Student: A histidine is the hallmark of an HPt domain, and histidines line this site on our target, an HPt domain-containing protein from Bordetella ansorpii.

The target sequence is: MPMPPPPGGQADSPSHDQPGLAMLDLPRLRGICPDAAQLNRLLILAREHLHSDLVRMRAALERGDAVAAAERVHHIKGAACMLCRAGDGLLGQLDAARAAMLGCVTMPVIADEVKLMEDGLLKLDLQLLAALHGPAA

The starting minibinder, 67 residues long, is: DDAERLLRFAKYFIYDYIPDKVDKGEPSKSEVKEEAEFVLELLKQQGVDTSEFEIELDNALKILENR

Folding the sequences together gives this model.
């Protein structure tokens, strides 16, 4: 049986039908940084900042400091807000993870929310890499 | 509102990221300053008043000088 095509892999209708819309809002970022070299430098800096905050978040969770971890997630959201389209699902995942860290919930619930936000951040990072390596090198 | 999103990122970068890196001894003062000045230059290109932000940066850099 032929495998059905993935929903995002089909030829979609123009403009109004955009399943799998990019998380990274390159058109807006080009408005901030019209110079391509400056845009690349901003993207590299943002990736480094996101990575550093993730490491610090994980270290805080390992030591049981959920408040410090929530602070890291709040900072990650600052970078994500700059990079992502308004209303992107990652922003809600970051809110949910932070709320779990600050709430009276069990460690498995916190870990579940962290996994969801980390999966979303991985997708964003892949889009950042694609933007940095461009189709015409 | 692109400038406001960039300002939010810059506030976390200058206010938290740089002081934490300084505390851990990872970057040199010149590296920290170069990254901060890049972000400030982007804000200025967007017409943002960076005066208070530059004061916060200067305070963080003075902490670096005491190492």
């Amino acid at each position: 049986m032929p495998m059905p095509p993935p929903p995002g892999g089909q030829a979609d209708s123009p403009s109004h039908d955009q399943p799998g819309l990019a998380m990274l809002d390159l058109p807006r970022l080009r408005g901030i940084c019209p110079d391509a070299a400056q845009l690349n430098r901003l993207l590299i800096l943002a990736r480094e900042h996101l990575h550093s905050d993730l490491v610090r978040m994980r270290a805080a969770l390992e030591r049981g400091d959920a408040v410090a971890a929530a602070e890291r997630v709040h900072h990650i959201k600052g970078a994500a807000c700059m990079l992502c389209r308004a209303g992107d699902g990652l922003l809600g995942q970051l809110d949910a993870a932070r709320a779990a860290m600050l709430g009276c919930v069990t460690m498995p619930v916190i870990a579940d929310e962290v996994k969801l936000m980390e999966d979303g951040l991985l997708k964003l990072d892949l889009q950042l890499l694609a933007a940095l390596h461009g189709p015409a090198a | 509102d692109d400038a406001e999103r960039l300002l939010r990122f810059a506030k976390y970068f200058i206010y938290d990221y740089i002081p934490d890196k300084v505390d851990k001894g990872e970057p040199s003062k010149s590296e920290v300053k170069e990254e901060a000045e890049f972000v400030l230059e982007l804000l200025k290109q967007q017409g943002v008043d960076t005066s208070e932000f530059e004061i916060e940066l200067d305070n963080a850099l003075k902490i670096l000088e005491n190492r």

Tutor: Every structure and binding effect here is computed, not measured. Each candidate is built on, and compared with, the best design so far, called the template. The starting design has no reliably modelled position on the target.

Student: Then binder Asp2, in helix 1, has no contacts to describe. Is D2E tolerated without loss of predicted affinity?

Tutor: Yes, predicted affinity is about unchanged. The binder still cannot be placed with confidence, and the starting design remains the template.

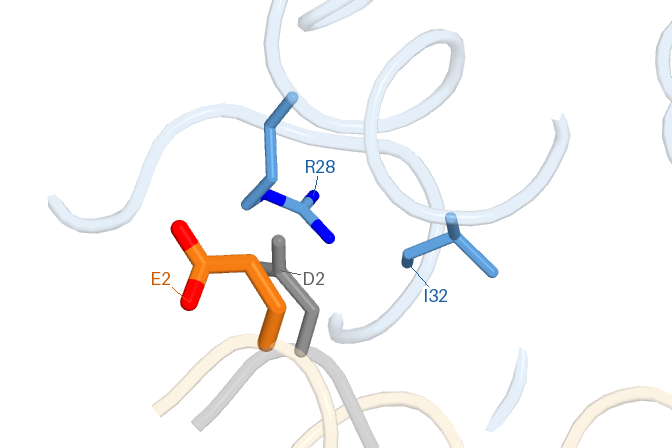
D2E is shown with the old side chain in gray, the new one in orange, and target Arg28 and Ile32 in blue. These views use one predicted model apiece and draw its polar contacts as dashes; the discussion ignores those that don't recur across predictions.

Student: D20H+E35K replaces acids in helices 1 and 2, neither with a known partner. Is this candidate predicted to bind worse than the template?

Tutor: No, it is predicted to bind better, and becomes the template. A defined complex emerges: binder His20 rests against target Arg56, while binder Lys35 lies along target Leu45 and forms a salt bridge with target Glu48. Lysine plausibly suits that acid better than glutamate does, but the two edits share the credit.

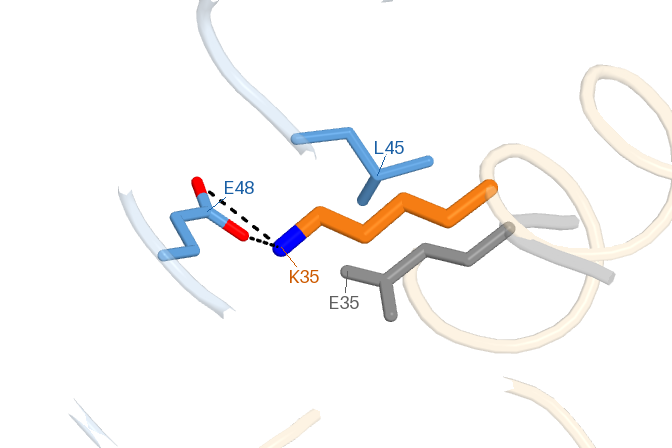
E35K is shown with target Leu45 and Glu48.

Student: Y12I+K35Y replaces that lysine and binder Tyr12, which hydrogen-bonds to target His74 and touches target His75 and Gly78. Does modelled binding rise?

Tutor: No, it falls sharply in the prediction, and the binder's placement becomes uncertain. Tyrosine cannot supply lysine's positive charge, and isoleucine's side chain cannot hydrogen-bond. Either loss could matter.

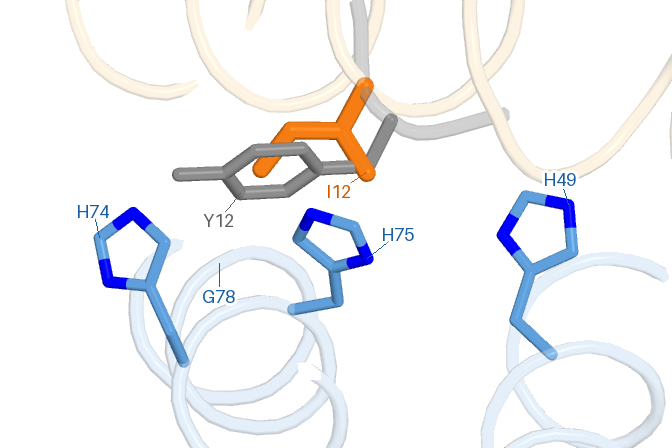
Y12I is shown with target His49, His74, His75 and Gly78.

Student: Binder Arg5 lies against the like-charged target Arg28, and binder Phe38 against target Gln38, Arg41 and Leu42. What does R5N+F38A do to predicted affinity?

Tutor: It greatly reduces it, leaving no dependable model of the complex. Removing the phenyl ring may hollow out helix 2's contact surface, though that edit is not tested alone.

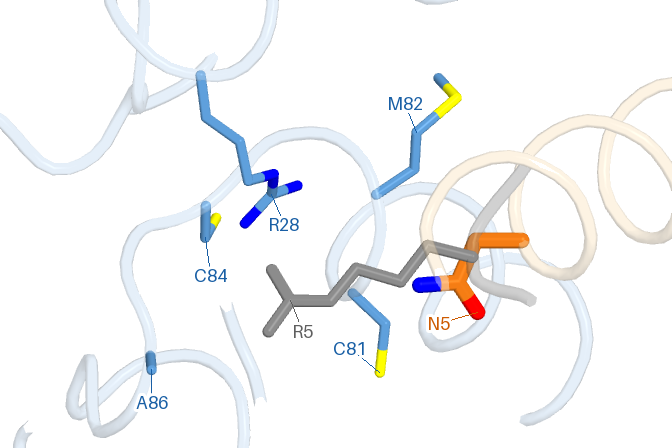
R5N is shown with target Arg28, Cys81, Met82, Cys84 and Ala86.

Student: D2E+K35H changes binder Asp2, now touching target Arg28 and Ile32, and the lysine paired with target Glu48. Keep, cut or indifferent?

Tutor: Cut; predicted binding is far worse, with no clear docking position. D2E was neutral earlier, albeit in a binder that could not be placed, so suspicion falls on histidine, which is shorter than lysine and mostly uncharged.

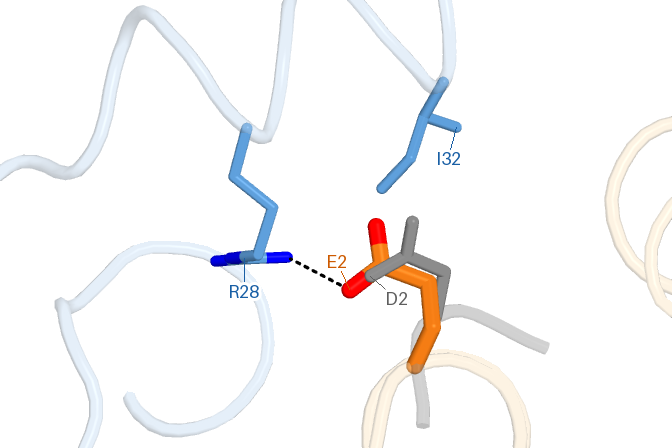
D2E is shown beside target Arg28 and Ile32.

Student: Binder Phe13 and Lys35 both lean on target Leu45. Does F13M+K35F favor or disfavor binding?

Tutor: It is predicted to disfavor binding strongly, and the complex is again unresolved. Each candidate that replaces binder Lys35 fares badly, suggesting that its salt bridge matters, although each carries a second edit.

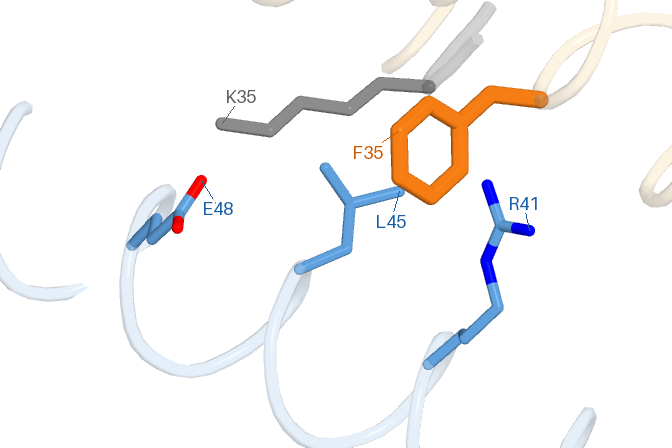
K35F is shown with target Arg41, Leu45 and Glu48.

Student: Binder Leu42, in helix 2, nestles against target Cys33 and the target's own Leu42. Is L42F tolerated?

Tutor: No, much of the predicted affinity is lost, along with any reliable placement. Both side chains are hydrophobic, so shape is the likely problem: a rigid ring may not fit where leucine does.

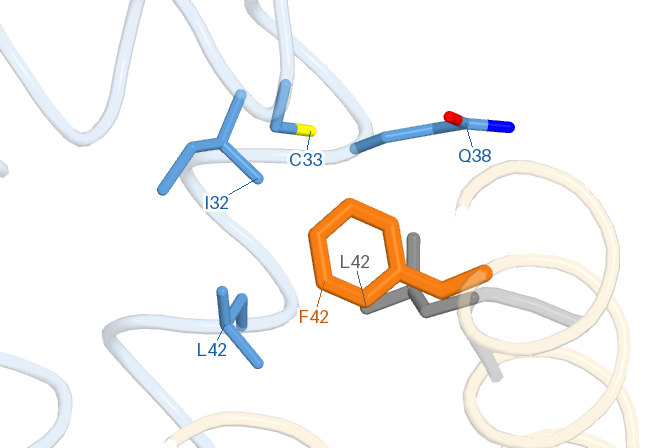
L42F is shown with target Ile32, Cys33, Gln38 and Leu42.

Student: R5L replaces the helix 1 arginine beside target Arg28. Is the binder expected to be worse for it?

Tutor: No, it is expected to bind far better, and R5L joins the template. Binder Leu5 still touches target Arg28 and also reaches target Cys81 and Met82, while binder Asp2 leaves target Ile32. The edit probably both relieves repulsion between positive charges and covers a nonpolar patch.

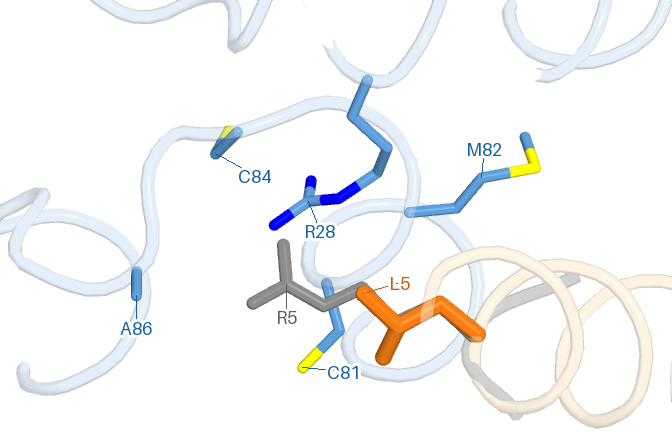
R5L is shown with target Arg28, Cys81, Met82, Cys84 and Ala86.

Student: L5P+Y12D changes that new leucine and the binder tyrosine beside target His74, His75 and Gly78. Does binding rise?

Tutor: No, computed binding falls. Binder Pro5 keeps only target Met82, and binder Asp12 touches and hydrogen-bonds to target His75. Proline covers less of the patch and may disturb helix 1, but the aspartate's share cannot be separated.

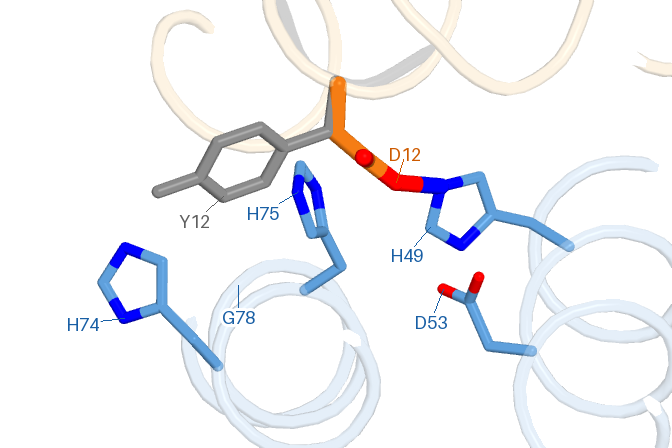
Y12D is shown with target His49, Asp53, His74, His75 and Gly78.

Student: Binder Arg8, in helix 1, lies over target Gly78. What does R8Y do to affinity?

Tutor: It reduces predicted affinity severely. Binder Tyr8 touches target Gly78 and Cys81, and binder Asp16 gains a hydrogen bond to target His75, while binder Tyr12 comes off target Gly78. These contacts do not readily explain so large a drop.

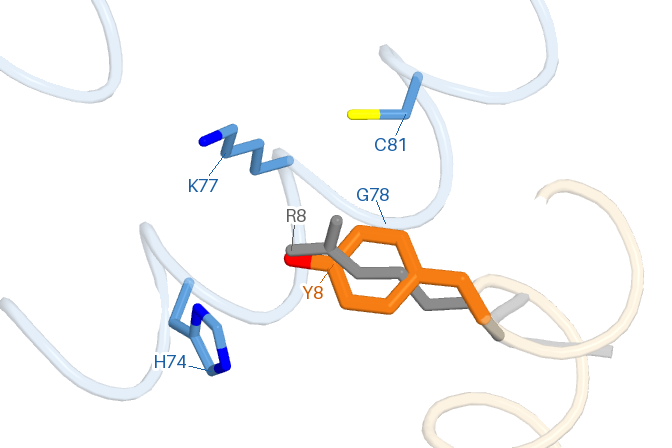
R8Y is shown with target His74, Lys77, Gly78 and Cys81.

Student: Binder Gln46, in helix 2, hydrogen-bonds to the backbone of target Gly31. What is your call on Q46S?

Tutor: Cut; modelled binding worsens greatly, and no trustworthy arrangement remains. Serine can form hydrogen bonds, but it is probably too short to reach that backbone.

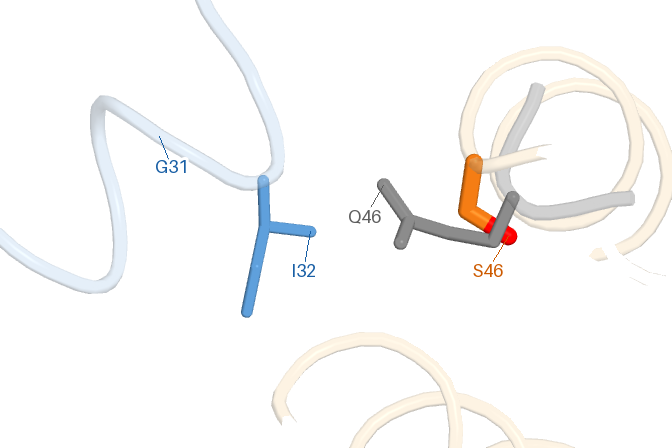
Q46S is shown with target Gly31 and Ile32.

Student: Y12S alone removes the binder ring that meets target His74, His75 and Gly78. Does that favor or disfavor binding?

Tutor: It favors predicted binding and is carried forward. Binder Ser12 hydrogen-bonds to target His49 and His75, staying snug against the latter. Binder Arg8 now also touches target Lys77, despite their like charges. A small, neutral hydroxyl seems to suit the space between these histidines, something neither isoleucine nor aspartate offers.

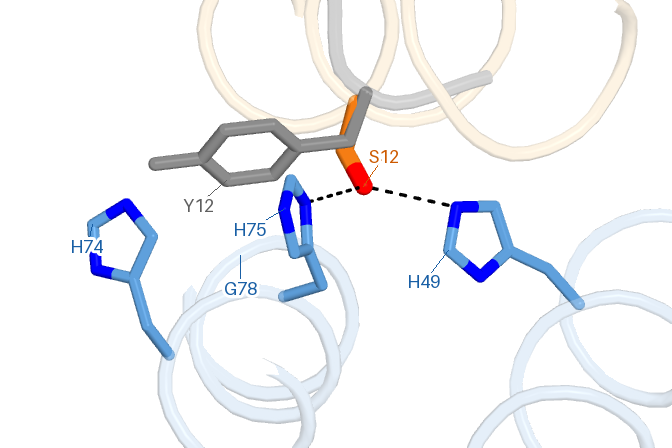
Y12S is shown with target His49, His74, His75 and Gly78.

Student: Consider F13M+E34D+F38L+Q46M. Binder Phe13 touches target Leu45 and His49, and binder Glu34 forms a salt bridge with target Arg41. Binder Phe38 spans target Gln38, Arg41, Leu42 and Leu45, and binder Gln46 bonds to target Gly31. Is the combination tolerated?

Tutor: No, predicted affinity drops steeply. Binder Met13 loses target His49, binder Asp34 has no lasting partner, and binder Leu38 loses target Leu45. Binder Met46 trades the backbone bond for contact with target Ile32, and several helix 1 contacts shift. Less aromatic surface and lost polar bonds probably add up, though no single edit can be blamed.

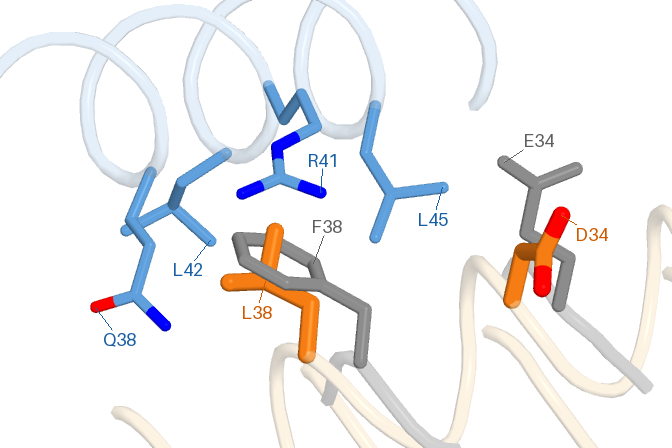
F38L and E34D are shown with target Gln38, Arg41, Leu42 and Leu45.

Student: Binder Tyr17, in helix 1, covers target Glu48, His49 and Ser52. Is the candidate with Y17H a worse binder than the template?

Tutor: Yes, it is predicted to bind far worse. Binder His17 makes no persistent contact, binder Phe13 loses target His49, and binder Arg8 leaves target Lys77. The smaller, more polar ring apparently cannot cover the same surface, which may loosen the rest of the helix.

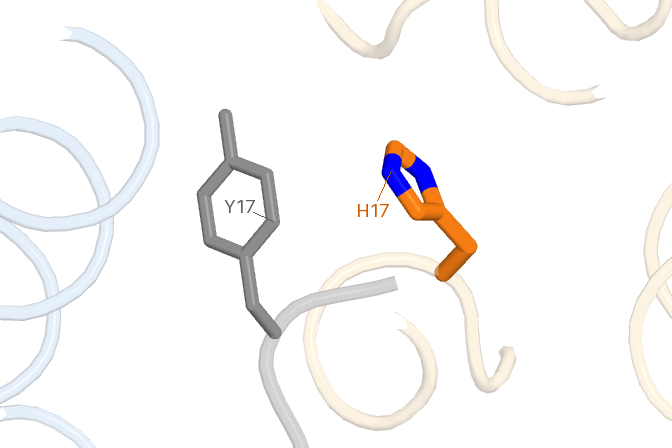
Y17H is shown with the old binder laid onto the new pose and no target residue near enough to draw.

Student: Binder Glu37, in helix 2, has no regular partner on the target. Does binding rise after E37S?

Tutor: No, predicted binding stays about flat, so the template is unchanged. Serine finds no lasting partner either, consistent with a position outside the interface.

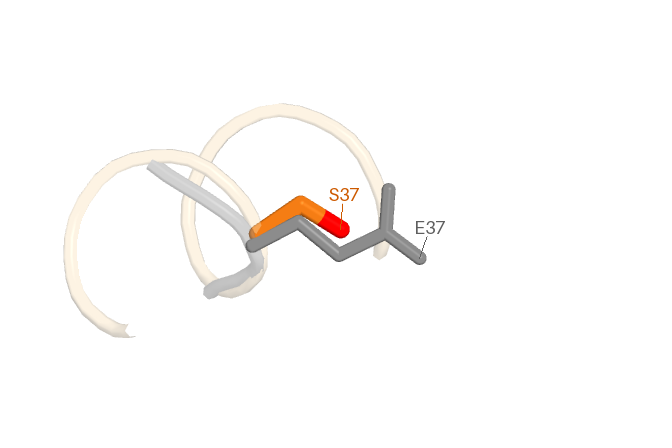
E37S is shown with no target residue near enough to draw.

Student: F9Y+Y17D changes binder Phe9, which sits among target Ala46, His49, Ala79 and Met82, and the tyrosine over target Glu48, His49 and Ser52. What happens to affinity?

Tutor: Computed affinity is greatly reduced. Binder Tyr9 loses target Ala46. Binder Asp17 touches and hydrogen-bonds to target His49, but lies near the like-charged target Asp53. A hydroxyl in a largely nonpolar pocket, repulsion between acids and the missing ring at position 17 could all contribute.

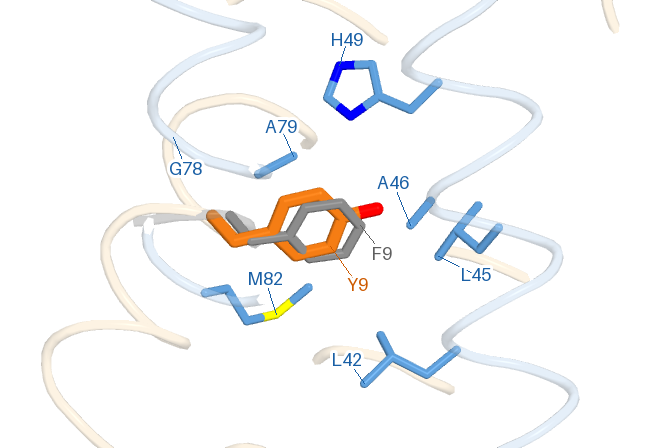
F9Y is shown with target Leu42, Leu45, Ala46, His49, Gly78, Ala79 and Met82.

Student: In the present template, binder Leu5 touches target Arg28 and Cys81. Is L5S one to keep, cut or treat as indifferent?

Tutor: Cut; expected binding is much worse. Binder Ser5 touches only target Met82, and binder Arg8 no longer rests on target Lys77. Serine also avoids arginine's charge clash, so leucine's advantage probably depends on its hydrophobic bulk as well.

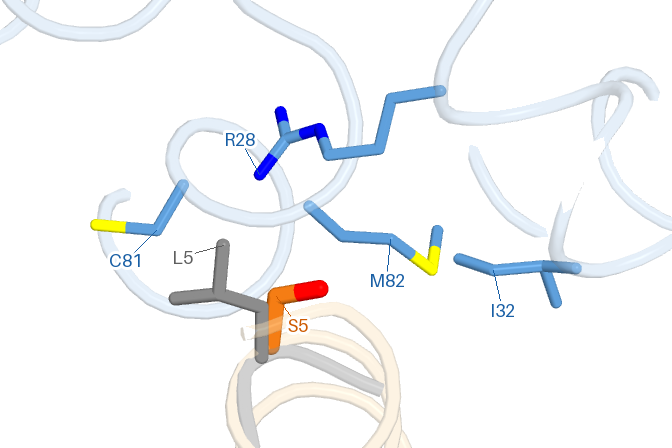
L5S is shown with target Arg28, Ile32, Cys81 and Met82.

Student: Binder Asp2 now forms a salt bridge with target Arg28, and binder Gln46 bonds to target Gly31. Binder Leu40 in helix 2 and Ala60 in helix 3 have no consistent target contact. Does D2P+L40I+Q46K+A60L favor or disfavor binding?

Tutor: It favors binding in the prediction and becomes the template. Binder Pro2 gives up the salt bridge but rests on target Arg28 and Ile32. Binder Lys46 keeps the backbone bond and adds target Ile32. Elsewhere, binder Leu5 regains target Met82 and binder Phe9 reaches target Leu42. Proline is often comfortable at the start of a helix, and lysine combines reach with a hydrogen-bond donor, whereas serine and methionine each offer only one of those. The other edits might act through the binder's fold, so credit belongs to the group.

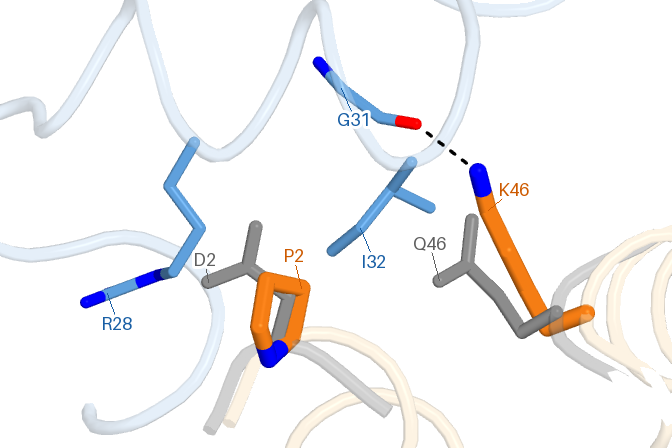
D2P and Q46K are shown with target Arg28, Gly31 and Ile32.

Student: Which design is best overall?

Tutor: That one, carrying D2P+R5L+Y12S+D20H+E35K+L40I+Q46K+A60L. It is predicted to bind far better than the start, with a confidently modelled interface.

Its sequence is: DPAELLLRFAKSFIYDYIPHKVDKGEPSKSEVKEKAEFVIELLKQKGVDTSEFEIELDNLLKILENR

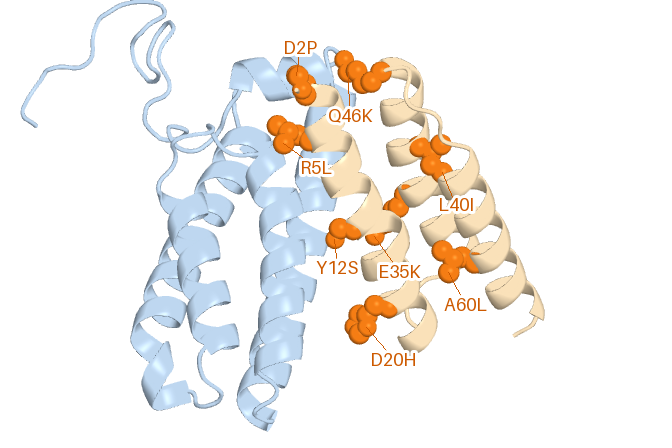
The whole final complex is shown with the target in pale blue, the binder in pale orange, and side chains that differ from the start as orange spheres.

Student: What does this target want from a binder?

Tutor: The predictions favor two helices with well-fitted nonpolar side chains and polar groups of suitable length. On binder helix 1, the clearest evidence supports hydrophobic Leu5 by target Arg28, Cys81 and Met82, small polar Ser12 between target His49 and His75, and the large ring of Tyr17 over target Glu48, His49 and Ser52. Arginine is strongly preferred to tyrosine at binder position 8. Binder Phe9 and Phe13 supply aromatic packing around target His49, though neither is changed alone. Binder His20 meets target Arg56, and binder Asp16, never edited, forms salt bridges with target Arg56 and Arg72.

On binder helix 2, they favor positive Lys35 opposite target Glu48, aromatic Phe38 across target Leu42 and Leu45, leucine at position 42 beside target Cys33, and a long hydrogen-bond donor at position 46 for the backbone of target Gly31.

In the binder, the predictions argue against arginine or serine at position 5, a bulky ring at 42, and shorter side chains at 17 or 46. Less certainly, because those edits come in combinations, they discourage giving up the charge at 35 or the phenylalanines at 9, 13 and 38.